# Designing a minibinder against a CatB-related O-acetyltransferase

How can a small protein hold an exposed strand whose backbone needs hydrogen-bond partners and whose greasy side chains need cover? That is the problem posed by this CatB-related O-acetyltransferase from Mesorhizobium. Every structure and binding outcome here is computed by a predictive model, not measured.

Target sequence: MASADAPLSVGSYCSIASGVQFYCKSGHVHDCATSFPIHFSVLGQPMPNASLGHRRGISVGNDVWIGRNAAIMPGVTIGDGAVIGAHAVVARDIPPYAVAVGNPARVVRYRFDDQTISKLLAIRWWDWDLEKVKAEADALTGPIDDFIVRHFQIPASAPT

Starting binder: MKLNAVELYDEKTGKSYHRVFDEDGNLVFVAVLDDGEFHVLPKKVKEKIVKEKGLEPRRIYPIN

In silico complex, binder last:
Amino acid sequence: MASADAPLSVGSYCSIASGVQFYCKSGHVHDCATSFPIHFSVLGQPMPNASLGHRRGISVGNDVWIGRNAAIMPGVTIGDGAVIGAHAVVARDIPPYAVAVGNPARVVRYRFDDQTISKLLAIRWWDWDLEKVKAEADALTGPIDDFIVRHFQIPASAPT
Amino acid sequence: MKLNAVELYDEKTGKSYHRVFDEDGNLVFVAVLDDGEFHVLPKKVKEKIVKEKGLEPRRIYPIN
Repeated sequence: MASADAPLSVGSYCSIASGVQFYCKSGHVHDCATSFPIHFSVLGQPMPNASLGHRRGISVGNDVWIGRNAAIMPGVTIGDGAVIGAHAVVARDIPPYAVAVGNPARVVRYRFDDQTISKLLAIRWWDWDLEKVKAEADALTGPIDDFIVRHFQIPASAPT
Repeated sequence: MKLNAVELYDEKTGKSYHRVFDEDGNLVFVAVLDDGEFHVLPKKVKEKIVKEKGLEPRRIYPIN
């Protein structure tokens, strides 16, 4: 059952392998005495609003790689630059630039150290116009330290 | 979630773009498809493809 309150959003430059499943809606209620849909299936009535507390929708950031047959559970946010392993079941938010694998998926490493990640998030190259992305293709696919030196601007100091 | 795609073909370049929609008919992303993998295009290209004339629909298909 699709609705506007369970949206899927996917950012720029993502790679989504075959068989990936996005489960934007919660299934059955499991924090009541029953998970069975009594009102609908037994009473012939609409489901009550009891399901309205559950997290819904999925947000996928930019430059995310989701591996073959991964499953993304309702309410999950996958941060910019994350990598999701093949066949992973992602039931929790994934931080930016994390590599997450398994069922349930766990972060097993980060692509870069914290300072490099912070600089990439400040650069936001996925927001560049297309001409800049084309012009910087070699830098985008080259050594990360060279990319950071080339593109990271130290924020201006606050007035004294 | 059940996603549906519309393949749009550009005769001039021989390339296809895949517009992927949610169950409410909202456009989620535009991608090129290579060996079963969607390569999602940036937001600005998505906007251009939505407005471009002369792209021919080829397929309408469910993704999952």

Binder G36, F38 and V40 pair with the target backbone between Y13 and S18, while binder M1, L3, V28 and F29 cover a nonpolar patch formed by target L8, V10, I16 and F22. Each step mutates the template, meaning the best design so far, and is compared with it. Mutations, and residues not marked as the target's, belong to the binder.

## Step 1

Q: M1 and L3 cover target L8, E37 lies against target S15 and A17, and V40 contacts target V10, C14 and I16. What does M1F/L3R/E37T/V40F do?

A: It ranks far lower, with no reliable binding arrangement. Added bulk and a charge on the nonpolar patch are possible causes. The starting design remains the template.

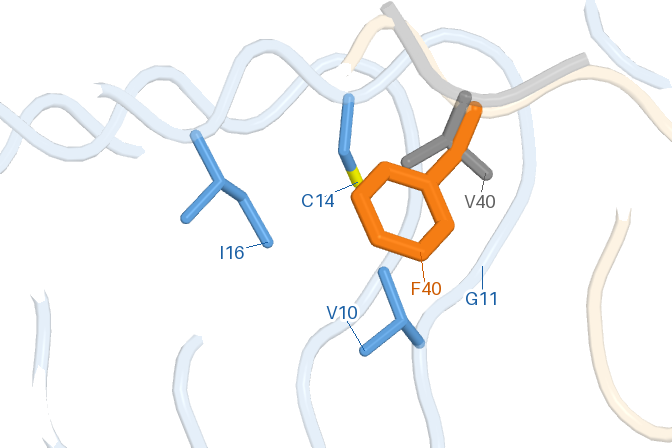
V40F near target V10, C14 and I16, with the old side chain gray, the new one orange and target residues blue. Dashes in these pictures mark polar contacts in a single prediction; the text counts only contacts that most of the models share.

## Step 2

Q: E37 rests on target S15 and A17, and F38 pairs with the backbone of target I16. How does E37D/F38Y fare?

A: Predicted binding is greatly reduced, so the template stays. Y38 preserves the pairing, while the shorter D37 leaves target S15 and hydrogen-bonds to the backbone of target S18. That bond may be poor compensation for the lost packing.

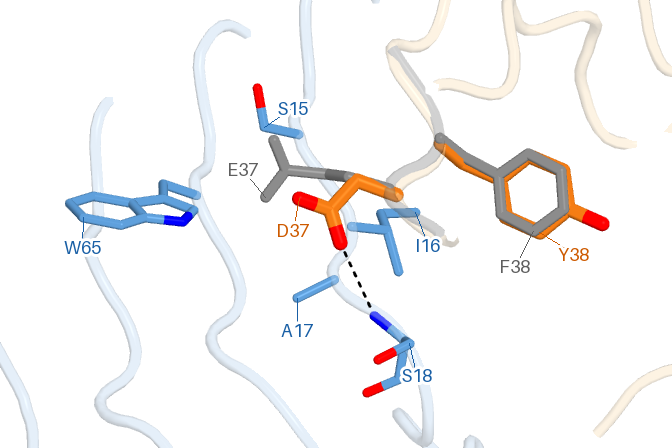
E37D/F38Y beside target S15, I16, A17 and S18.

## Step 3

Q: V28 touches target L8, and V45 grazes target L130. What follows from V28H/V45A?

A: The variant is a poorer predicted binder and is dropped. H28 adds a hydrogen bond to the backbone of target L8, but L3 loses that leucine and A45 has no lasting target contact. Thinner nonpolar cover may outweigh the polar gain.

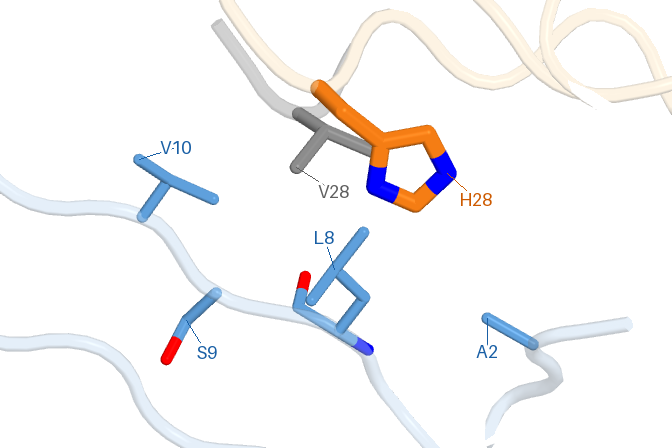
V28H with target L8, S9 and V10.

## Step 4

Q: D24 hydrogen-bonds to the backbone of target A4, V28 meets target L8, E37 meets target S15 and A17, and V40 sits against target V10, C14 and I16. What about D24V/V28L/E37M/V40I?

A: It underperforms badly in silico and is discarded. I40 keeps valine's partners and M37 reaches more of the target, but V24 cannot make the hydrogen bond and F29 loses target I16. Larger side chains may disturb their neighbors' fit.

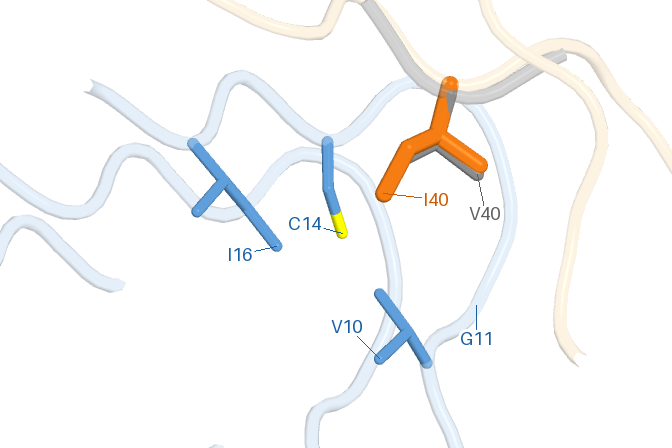
V40I among target V10, C14 and I16.

## Step 5

Q: D24 contacts target S3 and A4, and F38 pairs with target I16. How does D24E/F38Y compare?

A: It ranks lower, leaving the template in place. Both positions retain their hydrogen bonds, although M1 loses target C24 and contacts the target's first residues. The contacts offer no clear explanation.

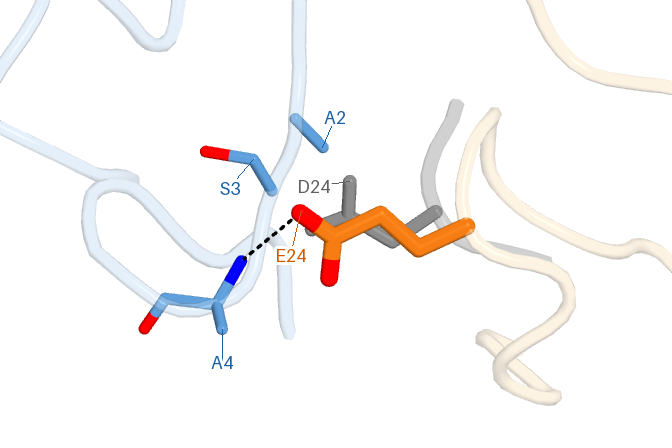
D24E next to target A2, S3 and A4.

## Step 6

Q: G36 pairs with the backbone of target S18, and V40 nestles against target V10, C14 and I16. What is the effect of G36E/V40A?

A: The pair is predicted to destabilize the complex severely and is rejected. No dependable pose emerges. Alanine may leave a cavity, or position 36 may need glycine's unusual backbone freedom.

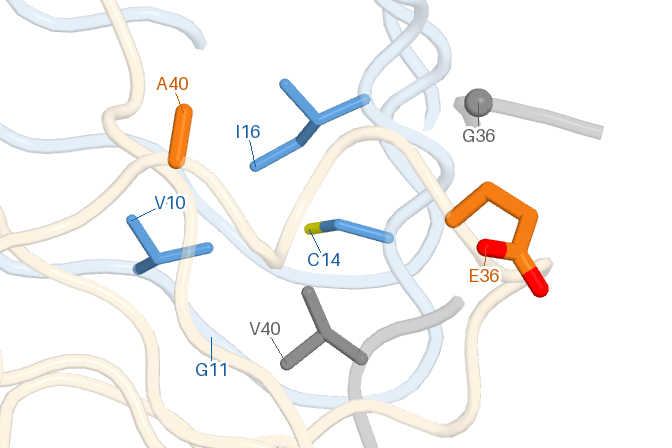
V40A/G36E overlaid on the template's pose, with target V10, G11, C14 and I16.

## Step 7

Q: V45 only brushes target L130, while N4, D34 and I63 make no persistent target contact. What does N4T/D34E/V45I/I63V do?

A: Predicted binding is improved, and this becomes the template. I45 now sits against target L130, while the other new residues stay off the interface. Isoleucine's extra carbon plausibly closes a nonpolar gap, consistent with the lower ranking when alanine was present, though neither step isolates position 45.

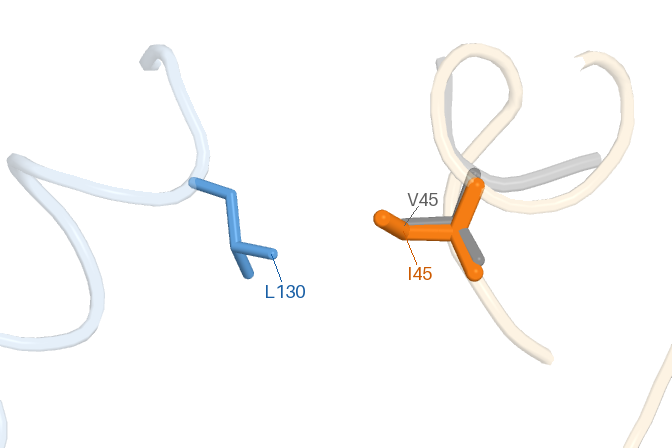
V45I beside target L130.

## Step 8

Q: M1 covers target L8 and C24, F29 and V40 share target V10 and I16, and in this template E37 hydrogen-bonds to target W65. How does M1L/F29Y/E37K/V40L fare?

A: It is a much poorer predicted binder, with no trustworthy pose, and is set aside. A hydroxyl in the nonpolar patch, a reversed charge or a reshaped side chain could each contribute.

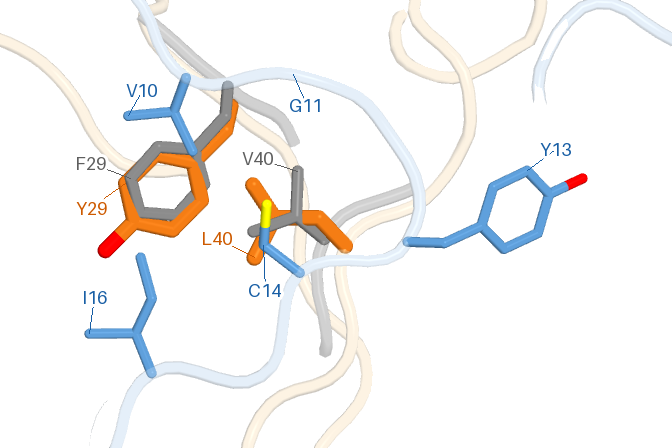
V40L/F29Y with target V10, Y13, C14 and I16.

## Step 9

Q: E23 skims target K25, E37 contacts target S15, A17 and W65, F38 pairs with target I16, and P42 rests on target Y13. What comes of E23Q/E37L/F38Y/P42K?

A: The variant ranks far lower and is not kept. K42 hydrogen-bonds to the backbone of target D127 and W128, but K44 loses the template's salt bridge to target D129, and L37 retains only target A17. Removing the rigid proline may also loosen the loop.

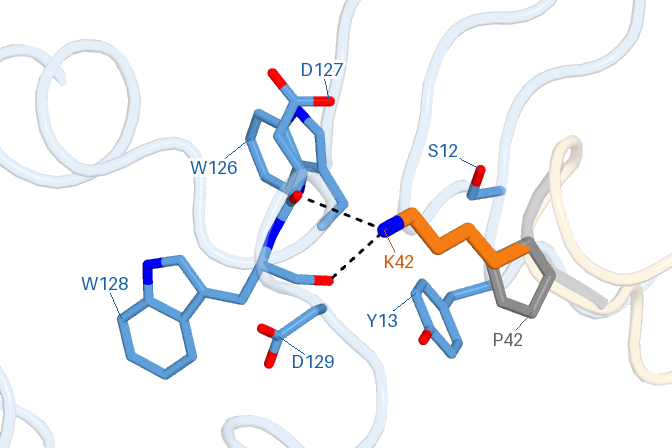
P42K near target S12, Y13, D127 and W128.

## Step 10

Q: M1 covers target L8 and C24, D24 hydrogen-bonds to target S3, F38 pairs with target I16, and N64 touches target Q21. What does M1L/D24Y/F38S/N64T change?

A: Predicted binding is sharply reduced, and the template stands. L1 and S38 preserve their backbone bonds, Y24 trades target S3 for target M1 and K25, and T64 hardly reaches the target. Serine may support the strand less well than phenylalanine.

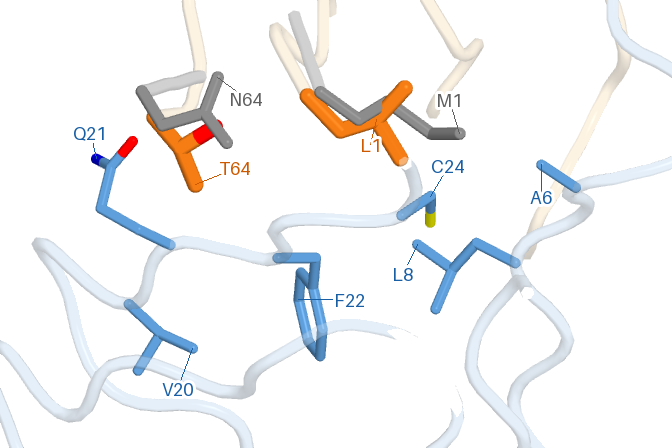
M1L/N64T with target L8, Q21, F22 and C24.

## Step 11

Q: E37, F38 and H39 run along target S15 to A17, and N64 meets target Q21. How does E37G/F38N/H39Q/N64A perform?

A: It falls far below the template in silico and is abandoned. The model cannot place it with confidence. Glycine and asparagine are poor strand formers, so the pairing edge may lose its shape.

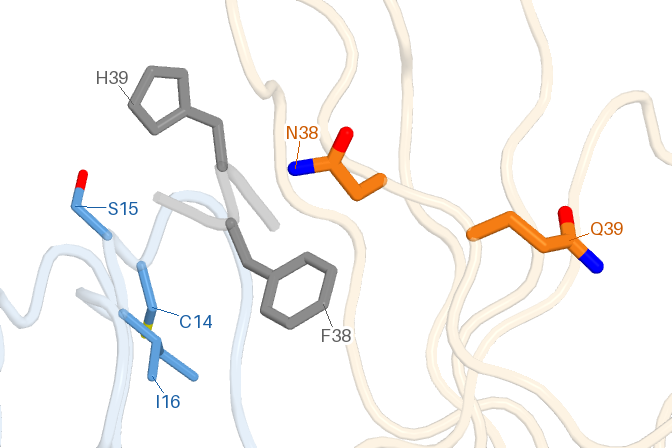
F38N/H39Q superimposed on the template's pose, beside target C14, S15 and I16.

## Step 12

Q: H18 is off the interface, while D24, V28 and N64 touch target S3, L8 and Q21, respectively. What results from H18Y/D24N/V28L/N64D?

A: The set is predicted to destabilize the complex strongly, so it goes no further. L28 still meets target L8, but N24 disengages, D64 makes only glancing contacts and V40 loses target I16. These scattered losses may add up.

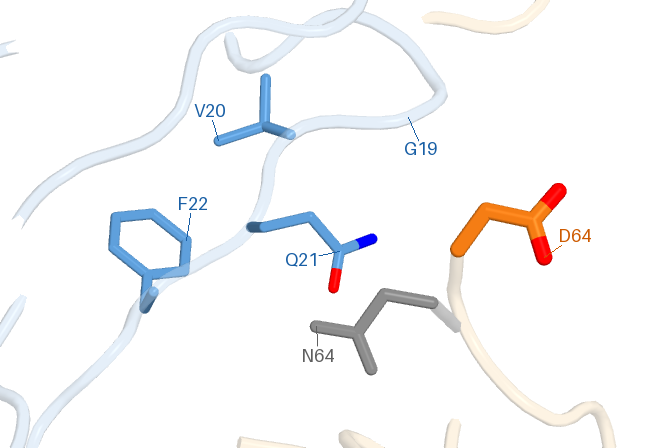
N64D near target G19, V20 and Q21.

## Step 13

Q: M1 covers target L8 and C24 and pairs with the backbone of target F22, while E37 contacts target S15, A17 and W65. What about M1F/E37W?

A: It ranks lower, and the template is retained. Both rings touch more target residues, yet the backbone bond to target F22 and the hydrogen bond to target W65 disappear. Broader contact apparently does not make up for them.

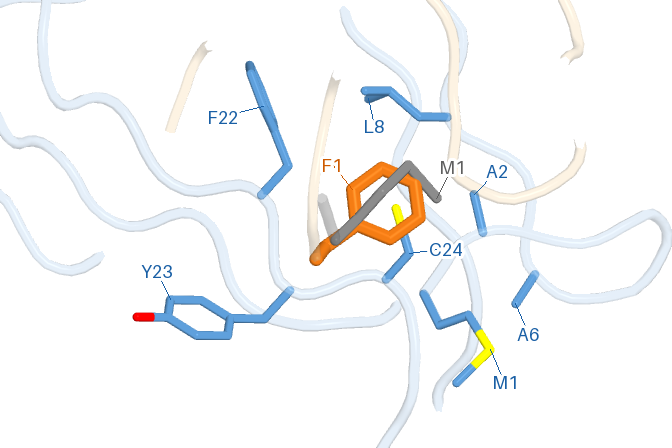
M1F among target L8, F22 and C24.

## Step 14

Q: F29 spans target V10 and I16, and L41 lightly touches target S12. How does F29L/L41Y compare?

A: Predicted binding is much reduced, with no convincing pose, and neither mutation is kept. Leucine may cover too little of the patch, while tyrosine may crowd the loop.

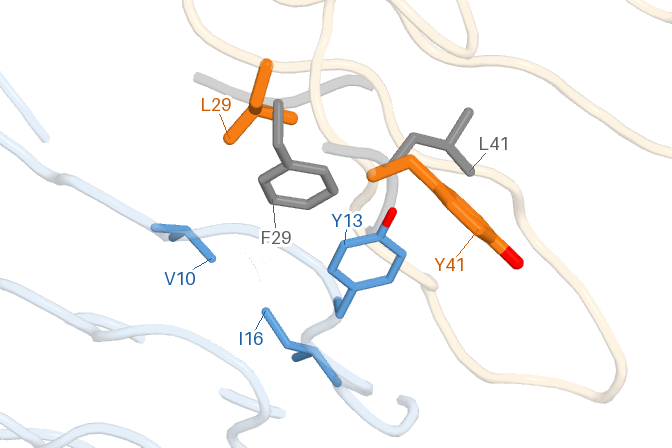
F29L/L41Y with target V10, Y13 and I16.

## Step 15

Q: E37 hydrogen-bonds to target W65, and K44 forms a salt bridge with target D129. What does E37L/K44Y do?

A: This poorer predicted binder does not replace the template. Both polar links vanish. Y44 contacts target D129 and L130, hydrogen-bonding to the latter's backbone, while I45 loses target L130. The tyrosine may be displacing a useful nonpolar contact.

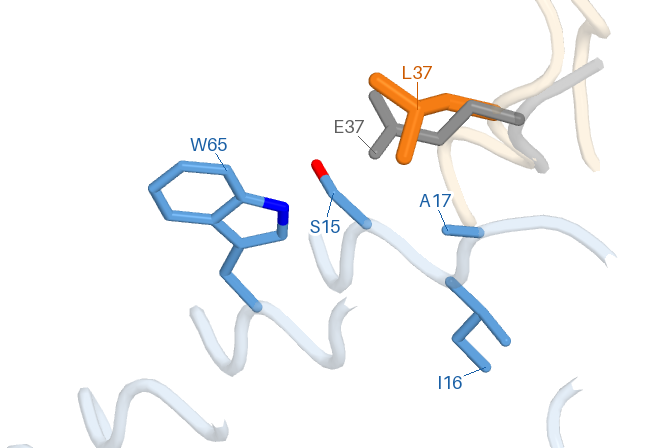
E37L beside target S15, A17 and W65.

## Step 16

Q: D24 hydrogen-bonds to target S3, and F29 covers target V10 and I16. What follows from D24M/F29L?

A: The variant underperforms in silico and is dropped. M24 touches target S3 without the hydrogen bond, and L29 reaches only target V10. A pose survives here with leucine, suggesting that L41Y contributed to the larger loss in step 14.

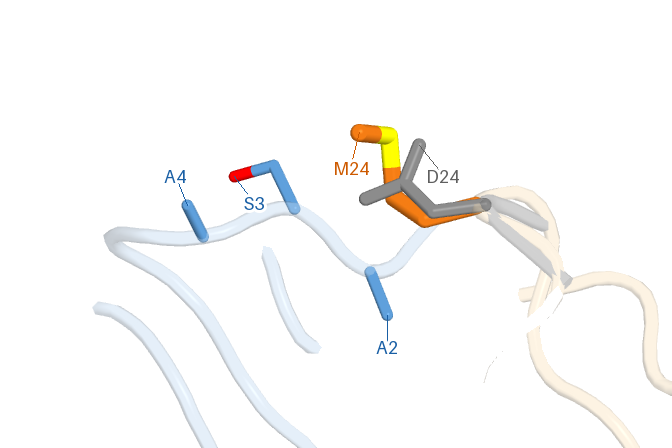
D24M near target A2, S3 and A4.

## Step 17

Q: M1 and F29 cover target L8 and V10, respectively, while E37 and F38 line target S15 to A17. How does M1I/F29M/E37M/F38V fare?

A: It ranks far lower, yields no reliable pose and is discarded. Every replacement is hydrophobic, which suggests that greasiness alone is insufficient and shape matters too.

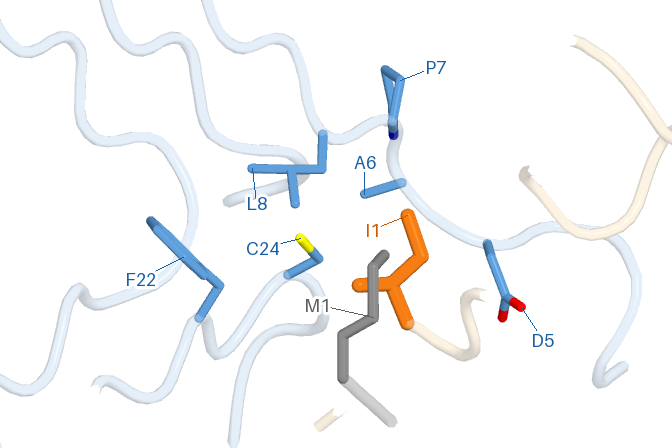
M1I with target L8, F22 and C24.

## Step 18

Q: Neither K46, in the binder's helix, nor I60, in a strand, touches the target consistently. What is the effect of K46F/I60T?

A: It outperforms the template in silico and takes its place. Neither new residue engages the target. P42 gains target S12, while L3 loses target F22 and K44 loses its salt bridge. These contacts do not explain the gain, which may arise within the binder's fold.

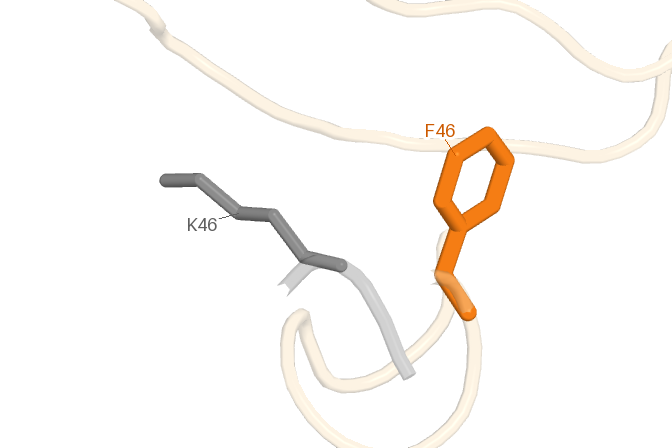
K46F, with no target residue close enough to be drawn.

## The best design and what the target wants

The best design carries N4T/D34E/V45I/K46F/I60T/I63V and is a far better predicted binder than the start.

Final binder: MKLTAVELYDEKTGKSYHRVFDEDGNLVFVAVLEDGEFHVLPKKIFEKIVKEKGLEPRRTYPVN

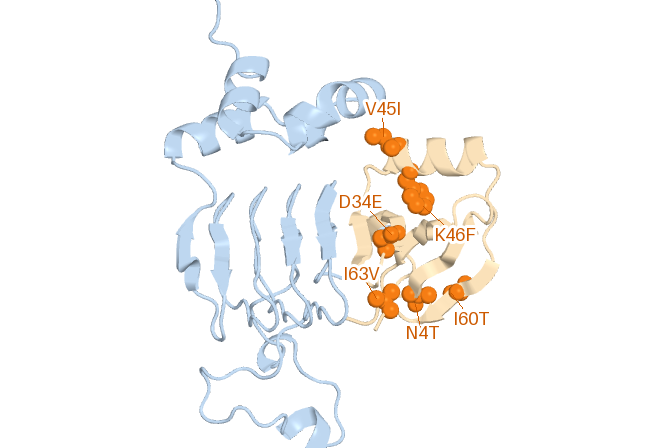
The final complex, with the target pale blue, the binder pale orange and side chains that differ from the start as orange spheres.

The predictions favor an intact strand from G36 to V40, paired with the target backbone from Y13 to S18. They favor glycine at 36, glutamate at 37 over target S15 and A17, phenylalanine at 38, histidine at 39 and a compact valine at 40 against target C14 and I16. Every variant altering this strand ranks lower, although mutations always come in groups, leaving individual preferences uncertain.

Around the strand, the predictions favor fitted nonpolar cover: M1, L3 and V28 on target L8, the F29 ring across target V10 and I16, P42 on target Y13, and I45 reaching target L130. A short acidic side chain at 24 suits the hydrogen-bonding groups of target S3 and A4.

The changes they disfavor include resizing V40, replacing the F29 ring, putting poor strand formers in the pairing edge, and trading backbone hydrogen bonds for bulk. Both predicted gains come from leaving the central interface alone and changing its rim or residues outside it.